# Editing a minibinder against an MGMT family protein

The target is an MGMT family protein from Deinococcus radiophilus.

Target sequence: MTRDAEFRRRILDLVARIPRGRVMTYGQLALLAGQPGAARQAGYVMNSLQGGDHGLPWQRVVNAQGRISTTKIGLGDLQLALLIHDGVDFDSSGRLNLSERQWWPEEAQEGGTPTLF

Starting binder, 64 residues: MTEKEKREEFRRLIRAVIERLNKSKEIVRKNFPSDDPGTKNFIAAADKAIGILKAADERLKRAQ

Co-folded model of the target and the binder:
């Protein structure tokens, strides 16, 4: 398996585990998939998932500001609706509360308190 | 902001998204064949999303 295919696999595994009502950021995915600072590359992986028939909760990945950055026609609004269905609230600027919603898998936590990025 | 004001802002966002989804459906219908699988999938997803959003708006209306 190539390094790019391994990175993609790790991203998909992390995304599949994001609980309903929680989110991860692109930077967080890149870090936990073993390539700190590769948020743009994590974004490319997520672009390949958006709107696809794969069963993964692709809607649960947002940018570091707690915003939807999906730009393809209609997909950002679909993502927003799916997150609302998950139980996530947004303010008038389209921002969710990352301090409340950001999820860290158990292996990334120290004493049960997640680190914010 | 008060919790009531936050709910009212969220409801305004929800209604704006419903409007944009309806416009996106119109754009896709006008520019792609009606039997195109991508078009069918988007329309179905948008209709489901609109239903979700309408229900969320109604719940927020009743919670005040």
């Amino acid at each position: 398996m190539t390094r790019d295919a391994e990175f993609r696999r790790r991203i998909l595994d992390l995304v599949a585990r994001i609980p309903r009502g929680r989110v991860m950021t692109y930077g967080q995915l890149a870090l936990l998939a073993g390539q700190p600072g590769a948020a743009r590359q994590a974004g490319y992986v997520m672009n390949s998932l958006q709107g696809g028939d794969h069963g993964l909760p692709w809607q649960r990945v947002v940018n570091a500001q707690g915003r939807i950055s999906t730009t393809k026609i209609g997909l950002g609004d679909l993502q927003l609706a799916l997150l609302i269905h998950d139980g996530v609230d947004f303010d008038s600027s389209g921002r969710l509360n990352l301090s409340e919603r950001q999820w860290w898998p158990e292996e990334a936590q120290e004493g049960g308190t997640p680190t914010l990025f | 902001m008060t919790e009531k004001e936050k709910r009212e802002e969220f409801r305004r966002l929800i209604r704006a998204v419903i409007e944009r989804l309806n416009k996106s459906k119109e754009i896709v219908r006008k520019n792609f064949p009606s039997d195109d699988p991508g078009t069918k999938n988007f329309i179905a997803a948008a209709d489901k999303a609109i239903g979700i959003l309408k229900a969320a708006d109604e719940r927020l209306k009743r919670a005040q």

All structures and outcomes described here are model predictions, and none comes from an experiment.

The site centres on a target helix that presents an acidic Asp77, a nonpolar patch of Leu78, Leu80, Ala81 and Ile84, and then His85. Flanking loops add Ile73 and Gly74 before the helix, and Asp89, Phe90 and Ser92 after it.

The binder meets this surface with two helices. The first contributes Glu9, Phe10, Leu13, Val17, Arg20, Leu21 and Ile27, and the second Phe42, Ala45, Ile52 and Leu53. Each trial makes one edit to the best binder so far, called the incumbent.

## Trial 1: Val17Ala

The Val17Ala change is predicted to help binding. Valine, on the binder's first helix, touches target Asp77 and Leu80, while alanine reaches only Asp77. New contacts appear elsewhere, between binder Ile14 and target Ile84 and between binder Ala49 and target Leu78. Trimming the branched side chain may let both helices settle more closely against the target. The edit is carried forward.

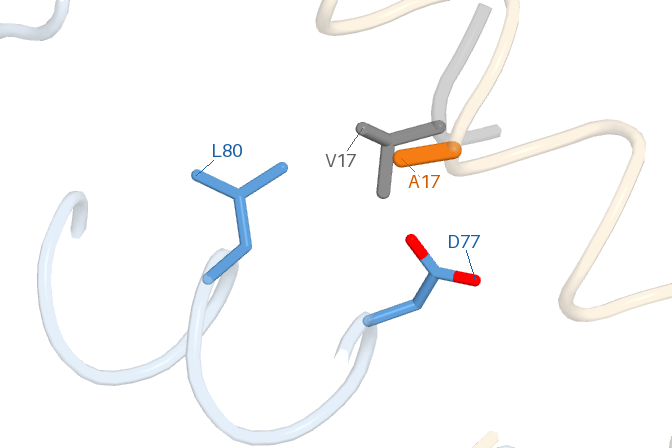
Val17Ala beside target Asp77 and Leu80, with the old side chain gray, the new one orange and target residues blue. Only one of the repeated predictions is pictured each time, with dashes for its possible hydrogen bonds; the text follows the consensus of the predictions, so the two can differ.

## Trial 2: Glu26Ala

Glu26Ala is computed to be probably indistinguishable from the incumbent. Neither side chain at this first-helix position keeps in contact with the target, so removing the charge appears to cost the interface little. Glu26 stays.

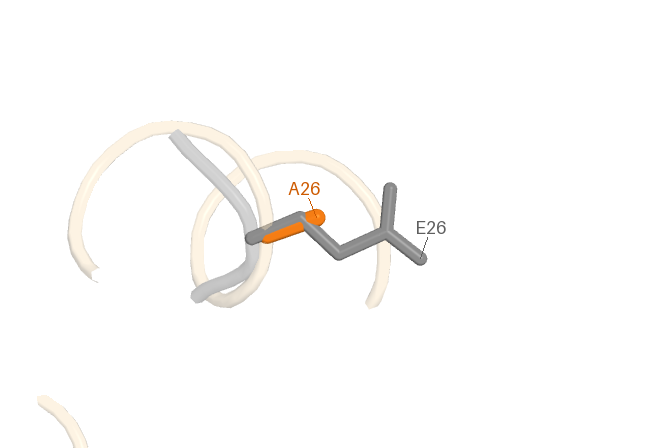
Glu26Ala, with no target residue close enough to draw.

## Trial 3: Ala17Glu

The Ala17Glu variant, set against the incumbent, is a far weaker predicted binder. Alanine rests against target Asp77, but with glutamate the binder cannot be placed reliably. A longer, negatively charged side chain would plausibly crowd this spot and repel the aspartate, consistent with alanine outperforming valine here. Ala17 stays.

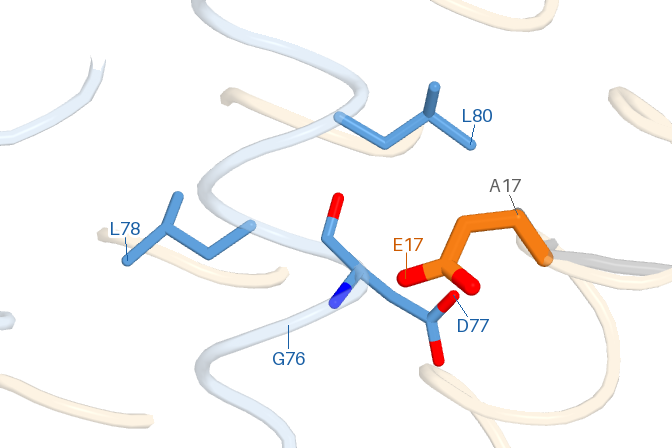
Ala17Glu laid onto the earlier design's pose, with target Gly76, Asp77, Leu78 and Leu80.

## Trial 4: Phe32Tyr

The Phe32Tyr change improves modelled binding. This residue lies in a binder loop, where neither ring steadily touches the target. Elsewhere, binder Glu9 loses a hydrogen bond to target Ser92. The contacts do not explain the gain, although tyrosine's hydroxyl might suit the loop's surroundings. Tyr32 joins the incumbent.

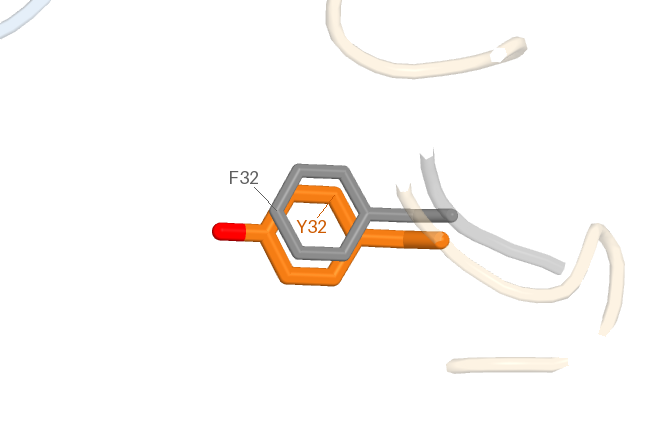
Phe32Tyr, with no target residue near enough to show.

## Trial 5: Arg20Lys

With Arg20Lys, binding is expected to be looser than the incumbent's. Both side chains reach from the first helix to lie against target Asp77 and form a salt bridge with it. The variant even restores the hydrogen bond from binder Glu9 to target Ser92 and brings binder Leu13 against target Phe90. Arginine's flat guanidinium group may engage the carboxylate better than lysine's single amine does. Arg20 stays.

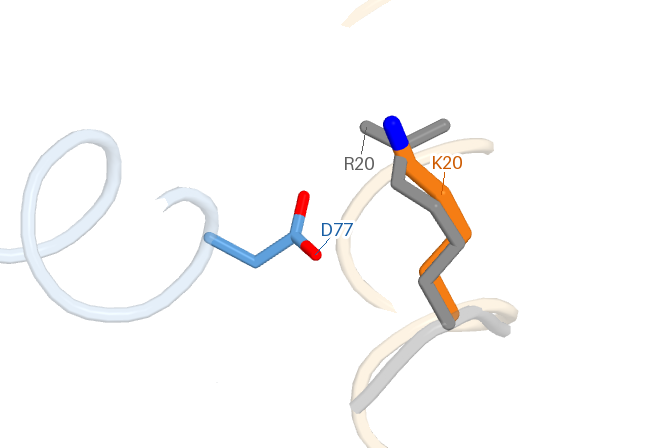
Arg20Lys beside target Asp77.

## Trial 6: Glu9Ala

Compared with the incumbent, the Glu9Ala variant is a stronger predicted binder. Both residues touch target Ser92, so the contacts offer no clear cause. Alanine may steady the binder's first helix, or it may help to remove a negative charge near a target loop carrying Asp89 and Asp91. The edit is kept.

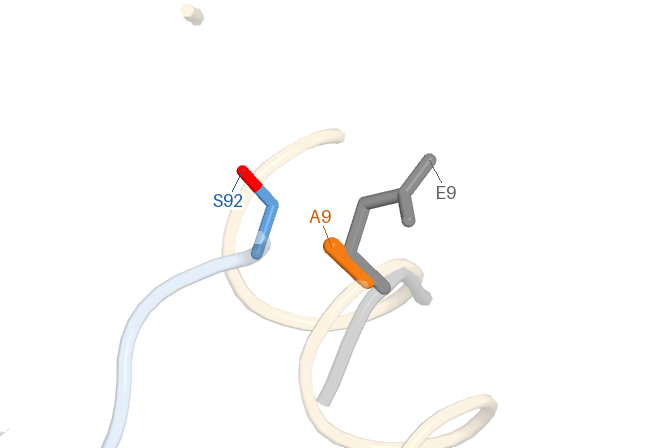
Glu9Ala beside target Ser92.

## Trial 7: Ala49Val

The Ala49Val change badly hurts predicted binding. Alanine, on the binder's second helix, sits against target Leu78, whereas the valine variant yields no dependable model of the complex. The space may admit little more than a methyl group, and valine branches right next to the backbone. Ala49 stays.

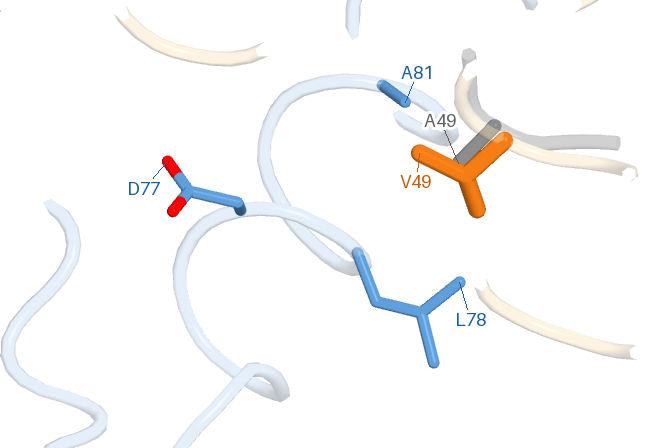
Ala49Val with target Asp77, Leu78 and Ala81.

## Trial 8: Arg20Lys

Arg20Lys, now made alongside Ala9, is modelled as looser than the incumbent. Lysine again keeps the contact and salt bridge with target Asp77, and binder Leu13 again picks up target Phe90. The same result in two backgrounds suggests that arginine's shape or reach matters as well as its charge. Arg20 is retained.

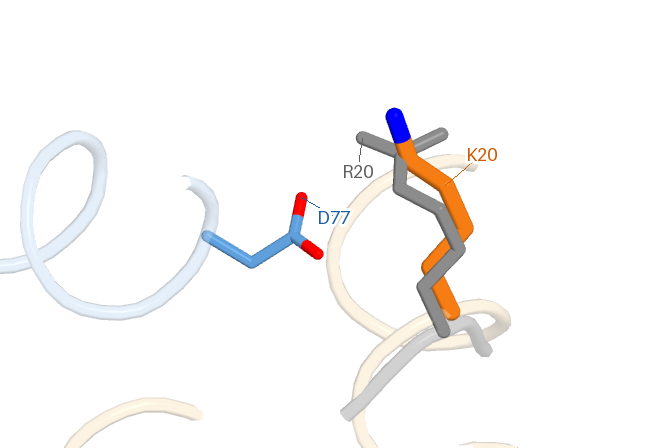
Arg20Lys with target Asp77.

## Trial 9: Phe10Ile

The Phe10Ile variant is computed to be a much weaker binder than the incumbent. Phenylalanine extends from the first helix to target Ile84, Asp89 and Phe90, spanning helix and loop. With isoleucine, the binder's placement becomes uncertain. Hydrophobicity alone seems insufficient, perhaps because a shorter, branched side chain cannot cover the same surface as a flat ring. Phe10 stays.

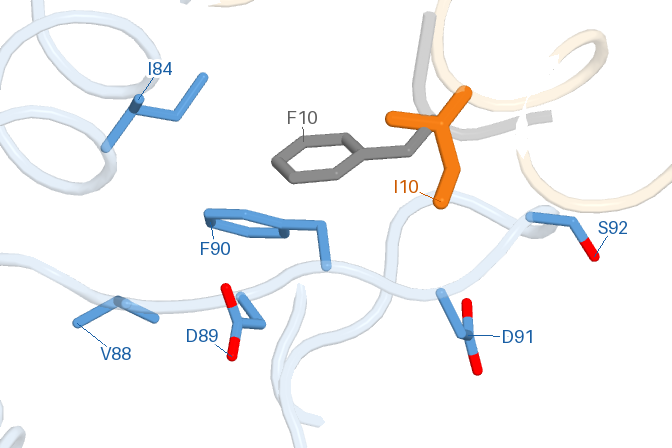
Phe10Ile with target Ile84 and the stretch from Val88 to Ser92.

## Trial 10: Ala49Leu

The Ala49Leu change is predicted to hurt binding severely. Where alanine fits against target Leu78, leucine leaves the binder without a trustworthy bound arrangement. Leucine favors helices more than valine does, so their shared failure points to bulk as the likely problem. Ala49 is retained.

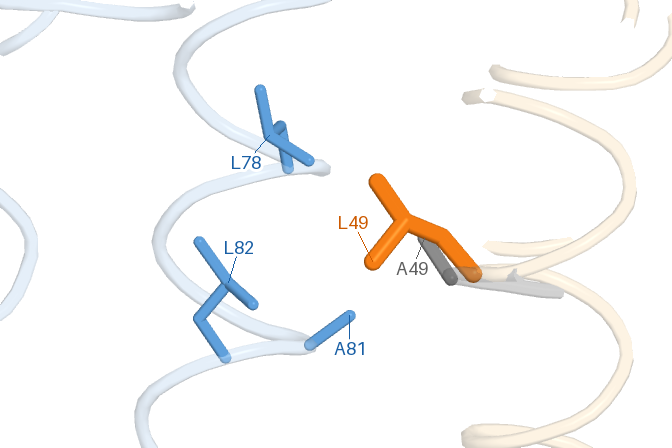
Ala49Leu with target Leu78, Ala81 and Leu82.

## Trial 11: Phe10Tyr

Phe10Tyr is expected to bind more loosely than the incumbent. Tyrosine keeps the contact with target Phe90 but loses Ile84 and Asp89. Meanwhile, binder Leu21 meets target Gly74 and binder Leu53 meets target Leu80, suggesting that the binder shifts to accommodate the hydroxyl. Keeping an aromatic ring may explain why this costs less than isoleucine did. The edit is dropped.

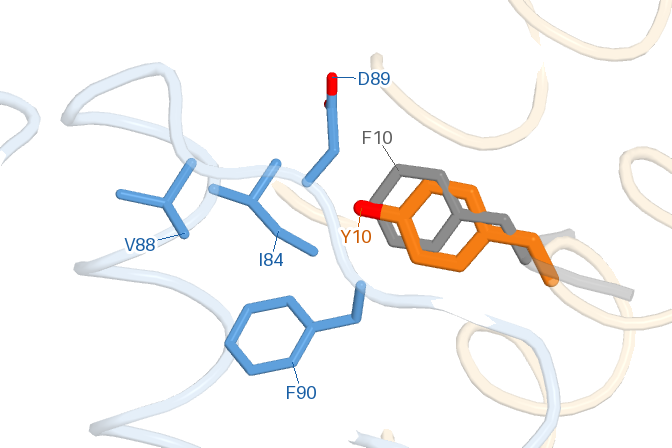
Phe10Tyr with target Ile84, Val88, Asp89 and Phe90.

## Trial 12: Leu13Gly

Set against the incumbent, the Leu13Gly variant is a far weaker modelled binder. Leucine on the first helix covers target Leu80, while glycine makes no lasting contact. Its neighbours suffer too: binder Phe10 loses target Asp89, and binder Ile14 loses target Ile84. Glycine probably leaves a gap in the nonpolar interface and may also loosen the helix. Leu13 stays.

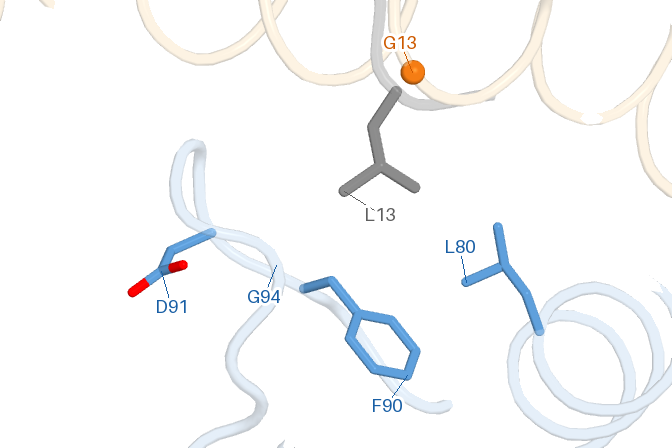
Leu13Gly with target Leu80, Phe90, Asp91 and Gly94.

## Trial 13: Lys23Glu

The Lys23Glu change helps predicted binding. Neither residue at this first-helix position consistently touches the target, so direct contacts cannot account for the result. Reversing the charge might ease repulsion among the binder's nearby basic residues, such as Arg20 and Lys30. Glu23 is carried forward.

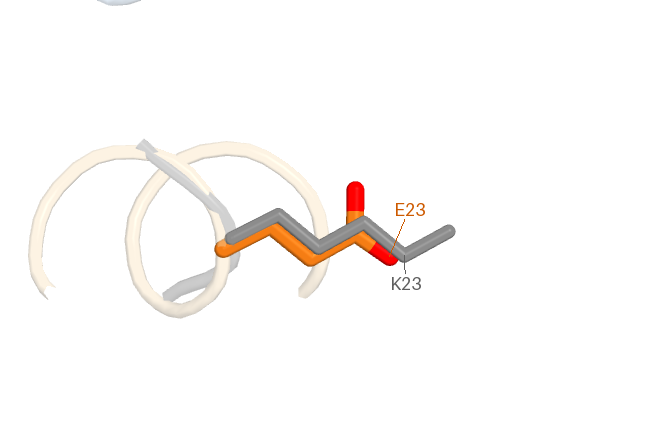
Lys23Glu, with no target residue close enough to draw.

## Trial 14: Glu3Pro

Glu3Pro is computed to bind about as tightly as the incumbent. The position has no stable target contact before or after the edit. Proline usually disrupts helices but is often tolerated in the first turn, which may be why it does no evident harm here. Glu3 stays.

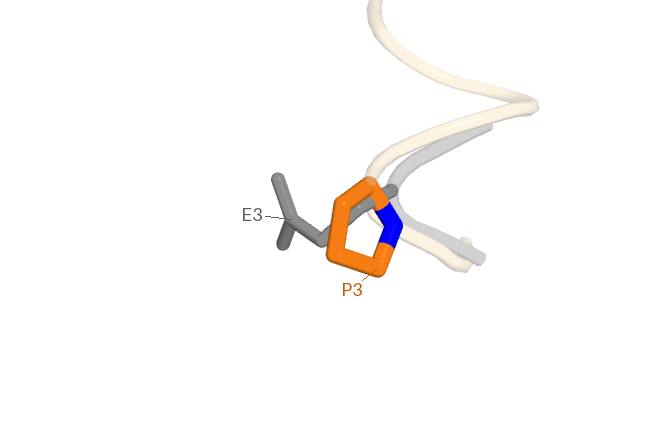
Glu3Pro, with no target residue near enough to show.

## Trial 15: Phe10Ala

The Phe10Ala variant is predicted to be a much weaker binder than the incumbent. It removes the ring that touches target Ile84, Asp89 and Phe90, and no reliable binding geometry emerges. Together with the isoleucine and tyrosine results, this suggests that phenylalanine anchors this end of the interface. Phe10 is retained.

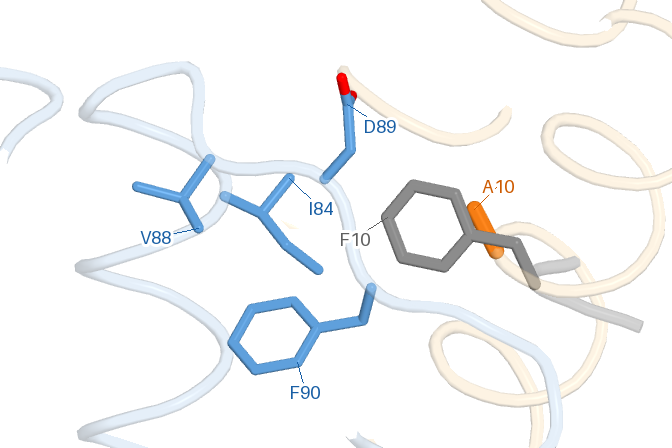
Phe10Ala with target Ile84, Val88, Asp89 and Phe90.

## Trial 16: Lys30Ala

The Lys30Ala change is neutral for modelled binding. Late in the binder's first helix, neither lysine nor alanine holds a contact with the target, and the charge appears dispensable. The incumbent is unchanged.

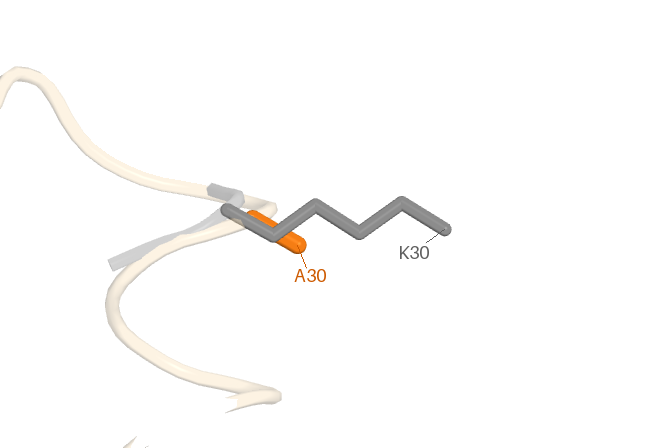
Lys30Ala, with no target residue close enough to draw.

## The final design

The best design carries Glu9Ala, Val17Ala, Lys23Glu and Phe32Tyr, and is predicted to bind far better than the starting one.

Final sequence: MTEKEKREAFRRLIRAAIERLNESKEIVRKNYPSDDPGTKNFIAAADKAIGILKAADERLKRAQ

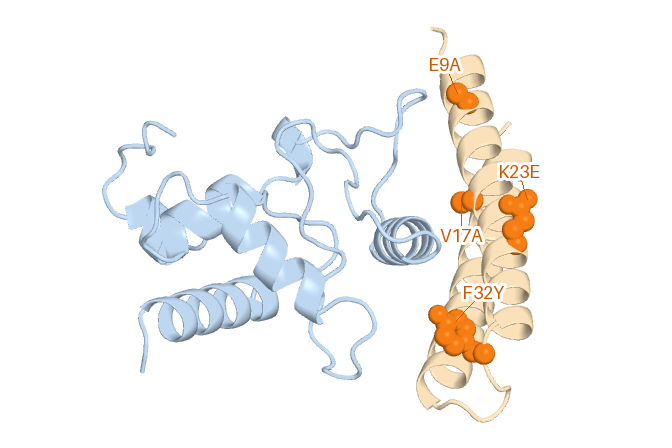
The whole final complex, with the target pale blue, the binder pale orange and side chains that differ from the start as orange spheres.

## What this target wants from a binder

On the binder's first helix, the predictions favor phenylalanine at position 10 against target Ile84, Asp89 and Phe90, and a substantial nonpolar side chain, here leucine, at 13 against target Leu80. Around target Asp77, they favor a small alanine at 17 and a salt-bridging arginine at 20. Alanine is also preferred to glutamate at 9, beside target Ser92.

On the second helix, they favor alanine at 49 against target Leu78. Binder Phe42, Ala45, Ile52 and Leu53, along with Ile14 and Leu21 on the first helix, complete the largely nonpolar face, though their preferences are untested. Away from the interface, binder Glu23 and Tyr32 are favored for uncertain reasons.

The predictions argue against adding bulk at binder positions 17 or 49, placing glutamate opposite target Asp77, or cutting binder Leu13 down to glycine. Even conservative swaps, tyrosine at 10 and lysine at 20, are expected to weaken binding.